We start with a helical minibinder of 89 residues, modelled with its second and third helices lying against a DUF5678 domain-containing protein from unclassified Candidatus Altiarchaeales. Every structure here, and every gain, loss or tie, is estimated by computation rather than measured.

The target, possibly one domain of that protein: MQKIKPEPKEFLDDMEWGWEHYSEFIEKYPDKWIAIVNKRVAAVGESINEVEDGAEKKTKRKKEKIPVMFIECGGHIY

The starting binder: MSEEVKEEIEKLIAEIEYLLAEVRKLIDKGNKRLVRLEKMIEDQLQILKFKVKNSDPAFYERIRYMAEKAKEAAYYLLAEVEEEEKEKQ

The binder's second helix runs along the target's Leu12, Asp13, Glu16 and Trp19. Its third covers the target's Phe11, Met15, Trp33, Ile48 and Val68, and the turn between them meets the target's tail. Each trial makes replacements in the best binder so far, the baseline.

The thing to know about our first trial, Y65I, is that it leaves the predicted interaction essentially unchanged. Like tyrosine, isoleucine rests against the target's Trp33 and Ile48, so a smaller hydrophobic group seems sufficient here.

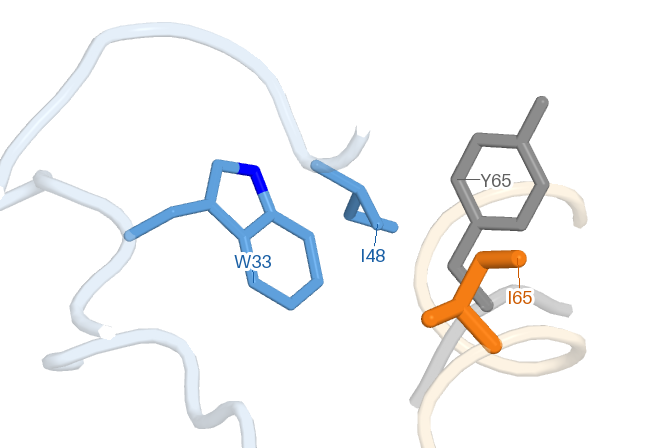
Y65I beside the target's Trp33 and Ile48, with the old side chain gray, the new one orange and target residues blue. Here and below, any dashes link polar atoms that lie close in one sampled model; the discussion ignores those that don't recur across predictions.

The predicted effect of L37Y, K69R and E80S together is weaker binding. The old side chains reached the target's Leu12, Glu16, Ile48, Glu52 and Val68. The variant cannot be placed reliably, so we cannot tell which of those contacts suffers.

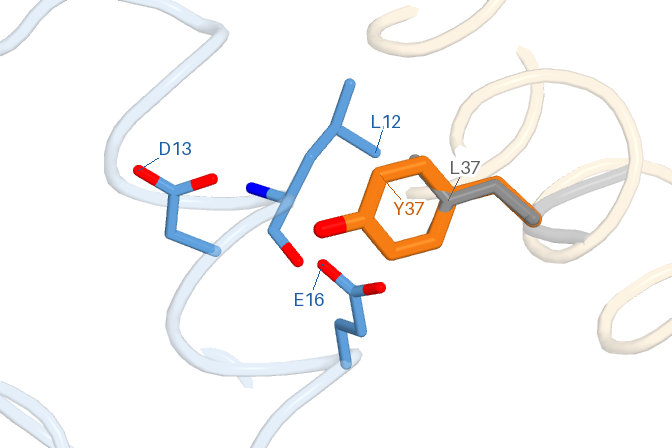
L37Y, laid onto the earlier pose, near the target's Leu12, Asp13 and Glu16.

With N54H and L77V, the binder likely ranks below the baseline. Its Asn54 lay against the target's Ile77, and its Leu77 against the target's Leu12. Valine is shorter and less suited to a helix, but with no dependable pose, that explanation is a guess.

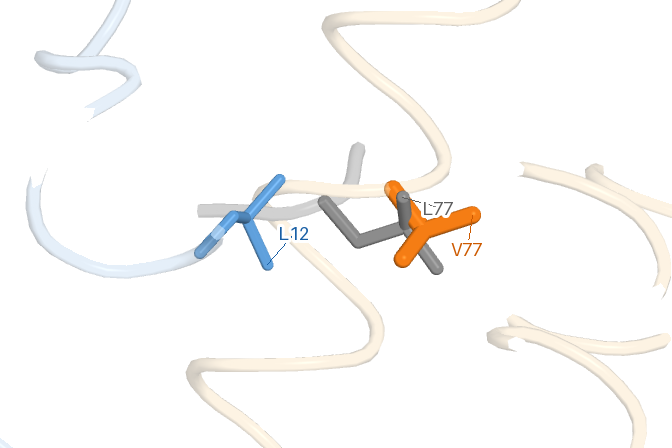
L77V near the target's Leu12.

Next come K51N, N54F and F59W, and the predicted consequence is preserved binding. The binder's Lys51 salt bridge to the target's Glu72 disappears, and neither new ring settles on the target. A new hydrogen bond from the binder's Tyr65 to the target's Glu52 may compensate.

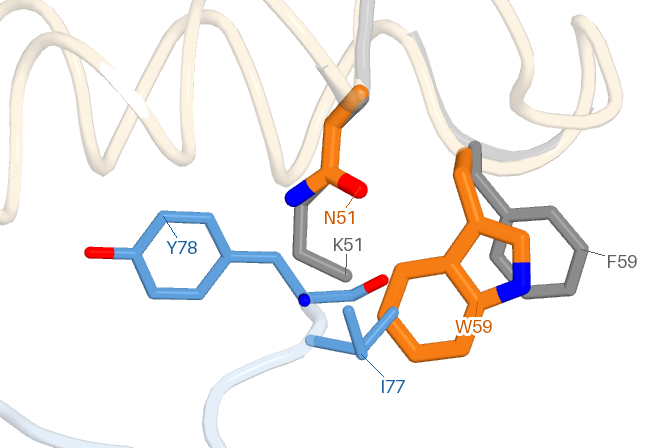
K51N and F59W near the target's Ile77 and Tyr78, with the old binder laid onto the new pose.

When we evaluate K69F with E80Q, the binder is expected to hold as strongly as the baseline. Phenylalanine keeps contact with the target's Val68 but gives up Ile48 and the salt bridge to Glu52, while glutamine only grazes the target's Leu12. That salt bridge appears dispensable.

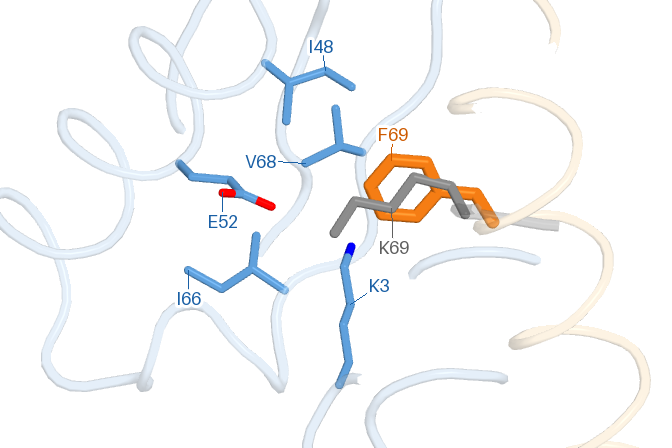
K69F among the target's Lys3, Ile48, Glu52, Ile66 and Val68.

What to know about E72S is that it leaves the modelled interaction about where it was. The binder's glutamate only brushed the target's Phe11 and Glu64. Serine settles against Phe11, though the binder's Glu80 loses the target's Leu12. We still keep the starting design.

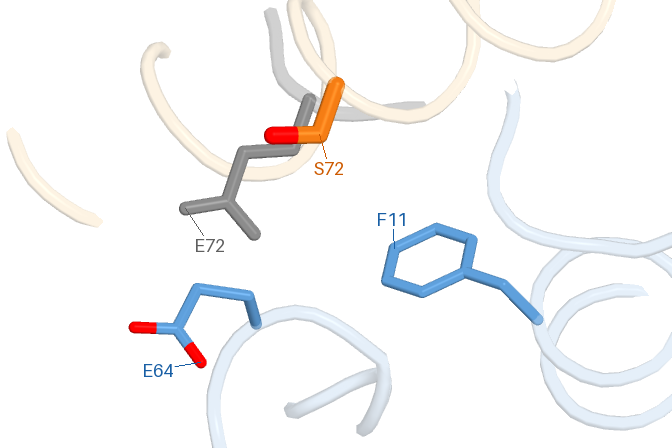
E72S beside the target's Phe11 and Glu64.

The expected effect of S55A with E72R is that binding gets neither stronger nor weaker. Arginine lies along the target's Phe11 and Glu64 and hydrogen-bonds to the Glu64 backbone, while alanine loses serine's contact with the target's Tyr78. The two effects may offset each other.

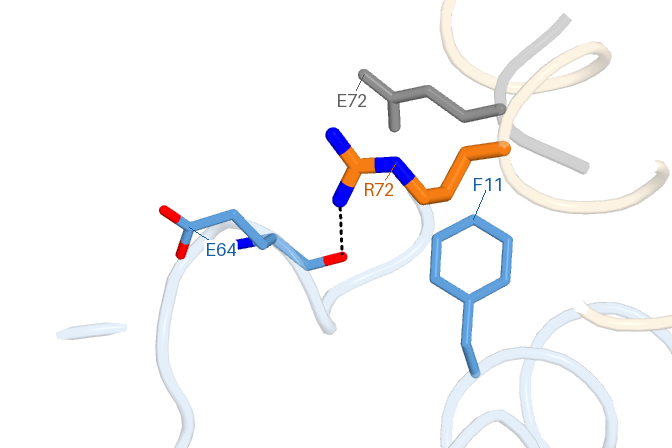
E72R beside the target's Phe11 and Glu64.

With F50Y, S55A and K69Q, the binder likely ranks above the baseline, and we carry all three forward. Glutamine trades lysine's salt bridge and packing for a hydrogen bond to the target's Val68 backbone, and the binder's Tyr65 gains a hydrogen bond to the target's Glu52. The other two positions lose their contacts with the target's tail. A neutral amide suits an exposed strand backbone, though we cannot credit it alone.

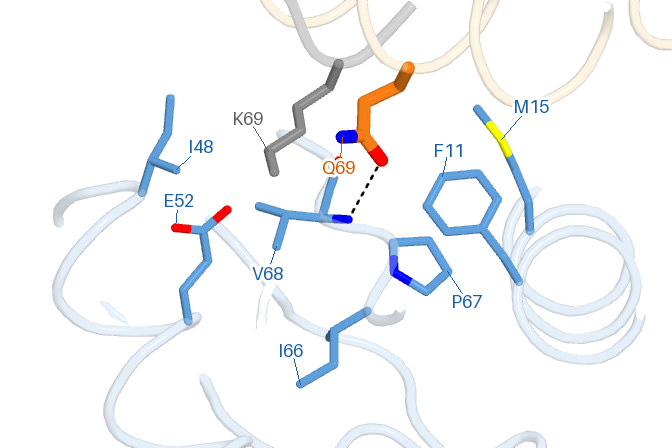
K69Q among the target's Phe11, Met15, Ile48, Glu52, Ile66, Pro67 and Val68.

For M40I, Q44N and E72D, the computed consequence is preserved binding. Isoleucine still meets the target's Glu16 and Trp19, asparagine still meets Trp19, and aspartate falls away from the target's Phe11. The Trp19 patch seems to tolerate shorter partners.

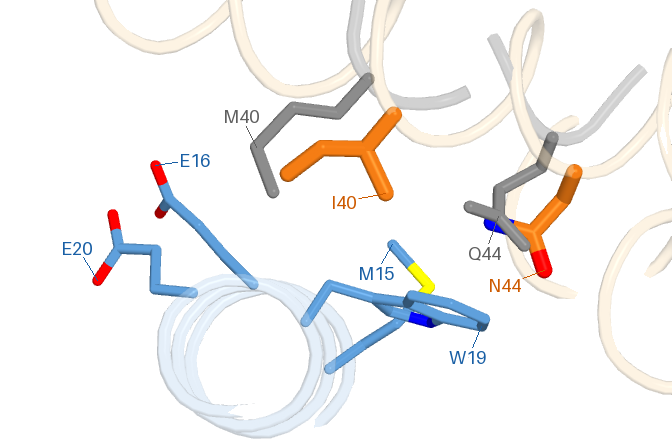
M40I and Q44N near the target's Met15, Glu16, Trp19 and Glu20.

We evaluate R33Y with I47L, and this binder is predicted to bind far more strongly, becoming the baseline. Arginine formed salt bridges with the target's Asp13 and Glu16; tyrosine rests on Asp13 and hydrogen-bonds to it. Leucine just reaches the target's Trp19, which the binder's Met66 now also contacts. Removing a positive charge near the target's Lys9 may help, as may leucine's preference for helices, but the trial cannot separate them.

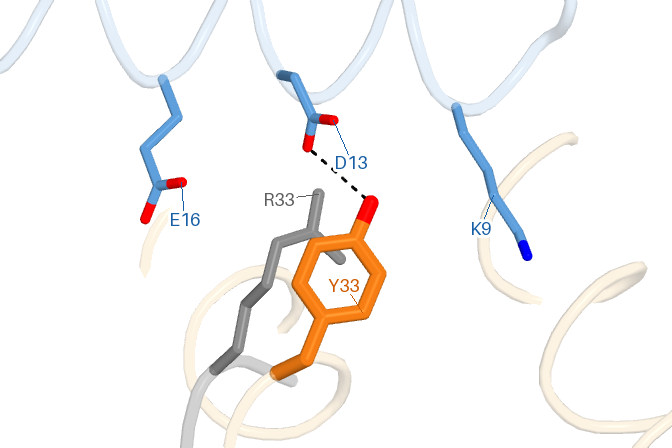
R33Y beside the target's Lys9, Asp13 and Glu16.

The thing to know about L47V, A73L and L77P is that they greatly weaken the predicted interaction. No trustworthy pose emerges. The binder's Ala73 sat against the target's Met15, where leucine may not fit, and proline probably disrupts the helix facing the target's Leu12.

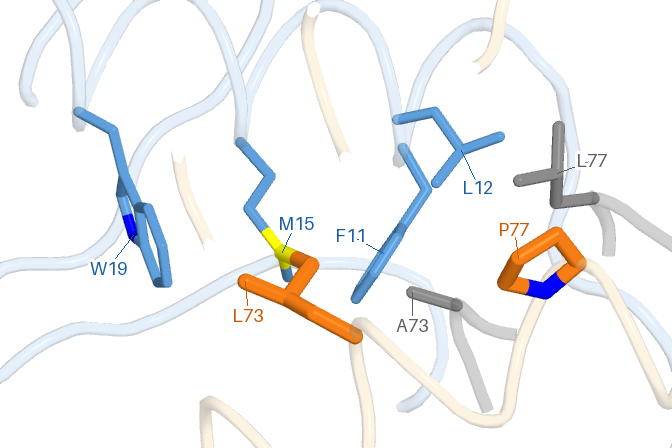
A73L and L77P near the target's Phe11, Leu12, Met15 and Trp19.

The computed effect of Y33V, E72L and Y76F is weaker binding. Valine loses the target's Asp13. Phenylalanine keeps the target's Pro8, Phe11 and Leu12 but loses Lys65, hydrogen bond included. Leucine's contact with the target's Phe11 apparently cannot make up for the two missing tyrosines.

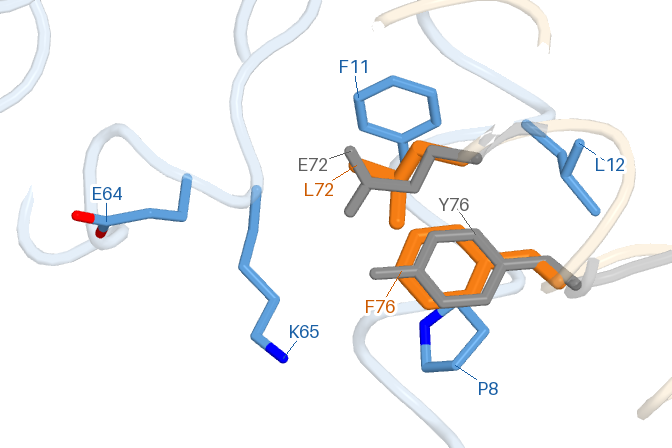
Y76F and E72L near the target's Pro8, Phe11, Leu12, Glu64 and Lys65.

With M66Q, the binder likely ranks alongside the baseline. Methionine leaned on the target's Trp19, and glutamine hardly reaches it, so that contact seems to contribute little.

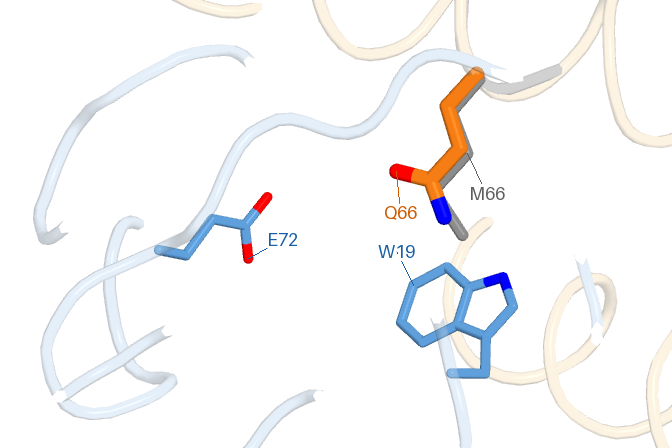
M66Q near the target's Trp19 and Glu72.

For M66K, the predicted consequence is greatly weakened binding, with no reliable pose. Since neutral glutamine is tolerated, losing methionine is unlikely to be the cause. More plausibly, a positive charge is costly in this sheltered spot beside the target's Trp19.

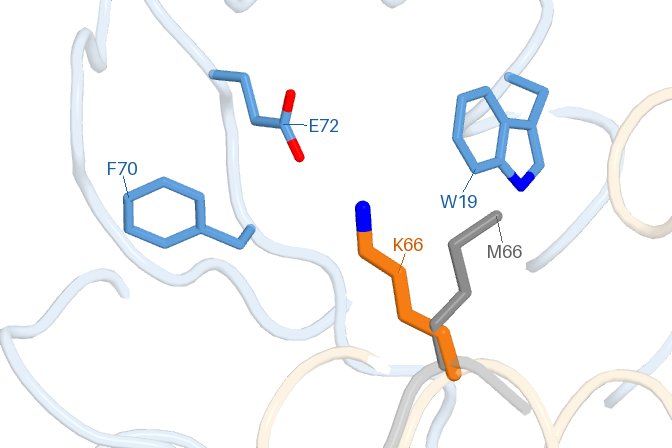
M66K near the target's Trp19, Phe70 and Glu72.

Evaluated on its own, E72R is expected to bind more strongly than the baseline, and we keep it. Arginine extends along the target's Phe11 and Glu64, replacing a like charge near that glutamate with an opposite one. The binder's Tyr76 also regains its hydrogen bond to the target's Glu64 backbone. The earlier tie involved a different baseline and a second replacement, so context appears to matter.

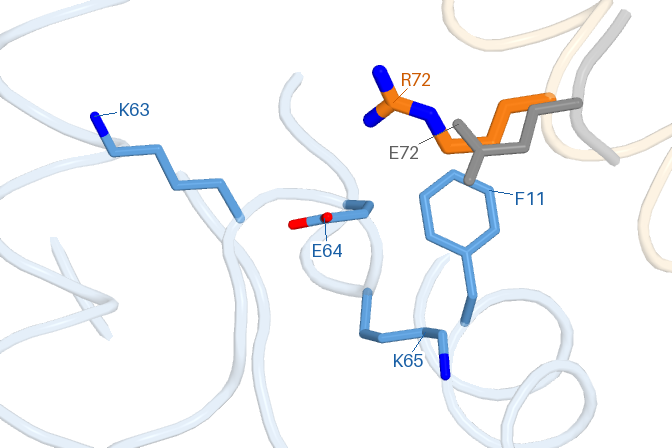
E72R among the target's Phe11, Lys63, Glu64 and Lys65.

What to know about Q69N with R72L is that it sharply weakens the modelled interaction. Asparagine, one carbon shorter, loses the hydrogen bond to the target's Val68 backbone. Leucine keeps the target's Phe11 but loses Glu64. Either loss could contribute.

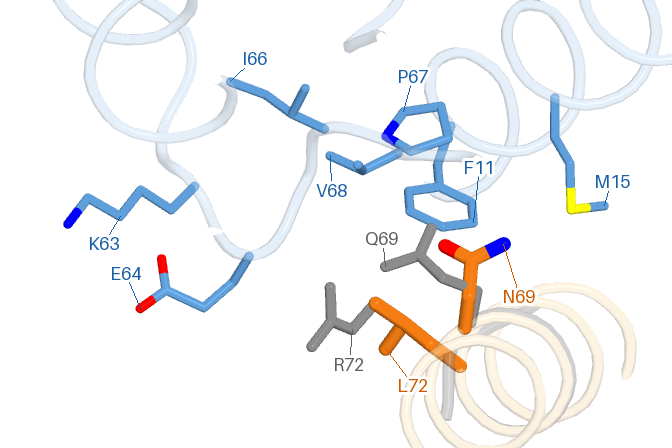
Q69N and R72L among the target's Phe11, Met15, Lys63, Glu64, Ile66, Pro67 and Val68.

The predicted effect of V23I with D56P is stronger binding, and both join the baseline. Proline rests against the target's Tyr78, where aspartate made no lasting contact, and it may also stiffen the binder's loop. Position 23, in the binder's first helix, has no stable target contact either way, so any contribution from it is presumably indirect.

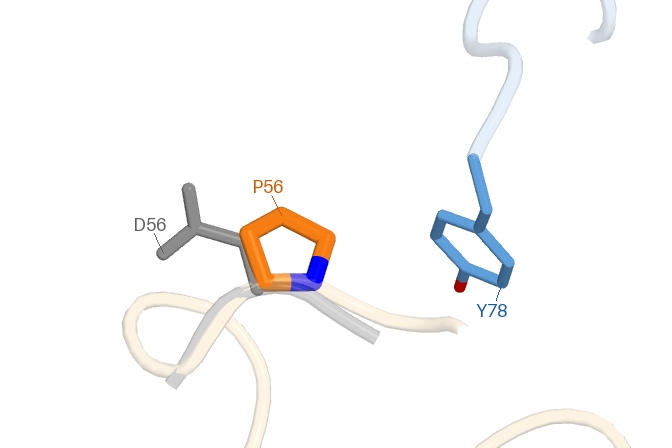
D56P beside the target's Tyr78.

With K51R, N54H and P56M, the binder likely ranks below the baseline. Arginine keeps lysine's salt bridge to the target's Glu72 and hydrogen bond to Tyr78, and adds packing. But histidine only skims the target's tail and methionine leaves it, suggesting a looser fit around Tyr78.

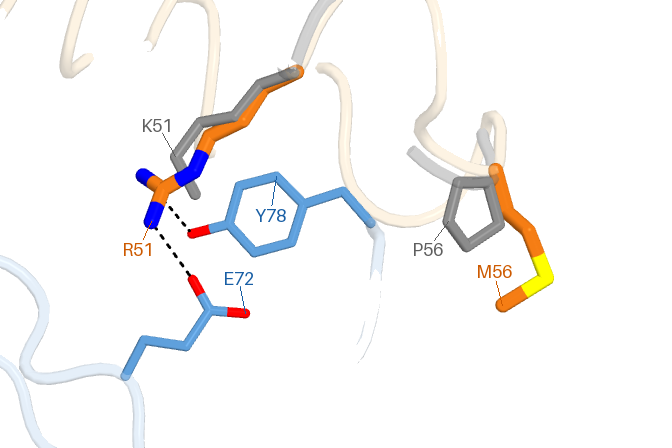
K51R and P56M near the target's Glu72 and Tyr78.

The best design overall therefore carries V23I, R33Y, I47L, F50Y, S55A, D56P, K69Q and E72R. It is predicted to bind far better than the start, with a confidently modelled interface.

Its sequence: MSEEVKEEIEKLIAEIEYLLAEIRKLIDKGNKYLVRLEKMIEDQLQLLKYKVKNAPPAFYERIRYMAEQAKRAAYYLLAEVEEEEKEKQ

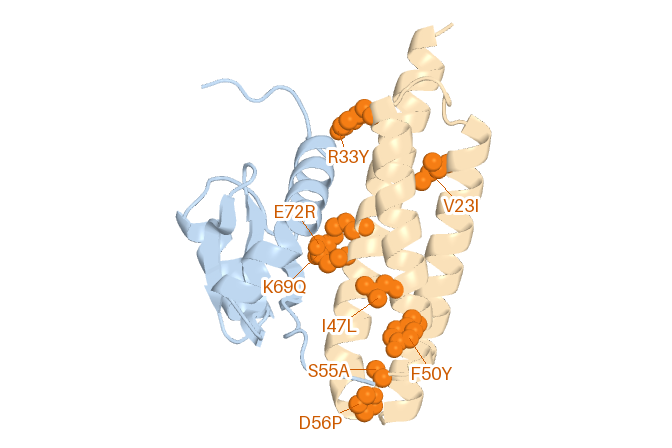
The whole final complex, with the target pale blue, the binder pale orange and side chains that differ from the start as orange spheres.

So what does this target want? The predictions favor covering its Phe11, Leu12, Met15 and Trp19 with largely nonpolar side chains, here the binder's Leu37, Met40, Leu47, Ala73 and Leu77, with a hydrophobic residue at binder position 65 against the target's Trp33 and Ile48.

Around that core, they favor side chains that combine packing with polar contact: binder Tyr33 at the target's Asp13, Gln69 at its Val68 backbone, and Arg72 and Tyr76 along its Phe11 and Glu64. The target's Tyr78 is best served by a close-fitting binder turn with Asn54 and Pro56.

They disfavor lysine at binder position 66 and, less certainly because the replacements came in groups, proline within the third helix, bulk at 37 or 73, shorter side chains at 69 or 77, and losing the tyrosines at 33 and 76. Salt bridges alone are a poor guide, since two of the predicted improvements give some up.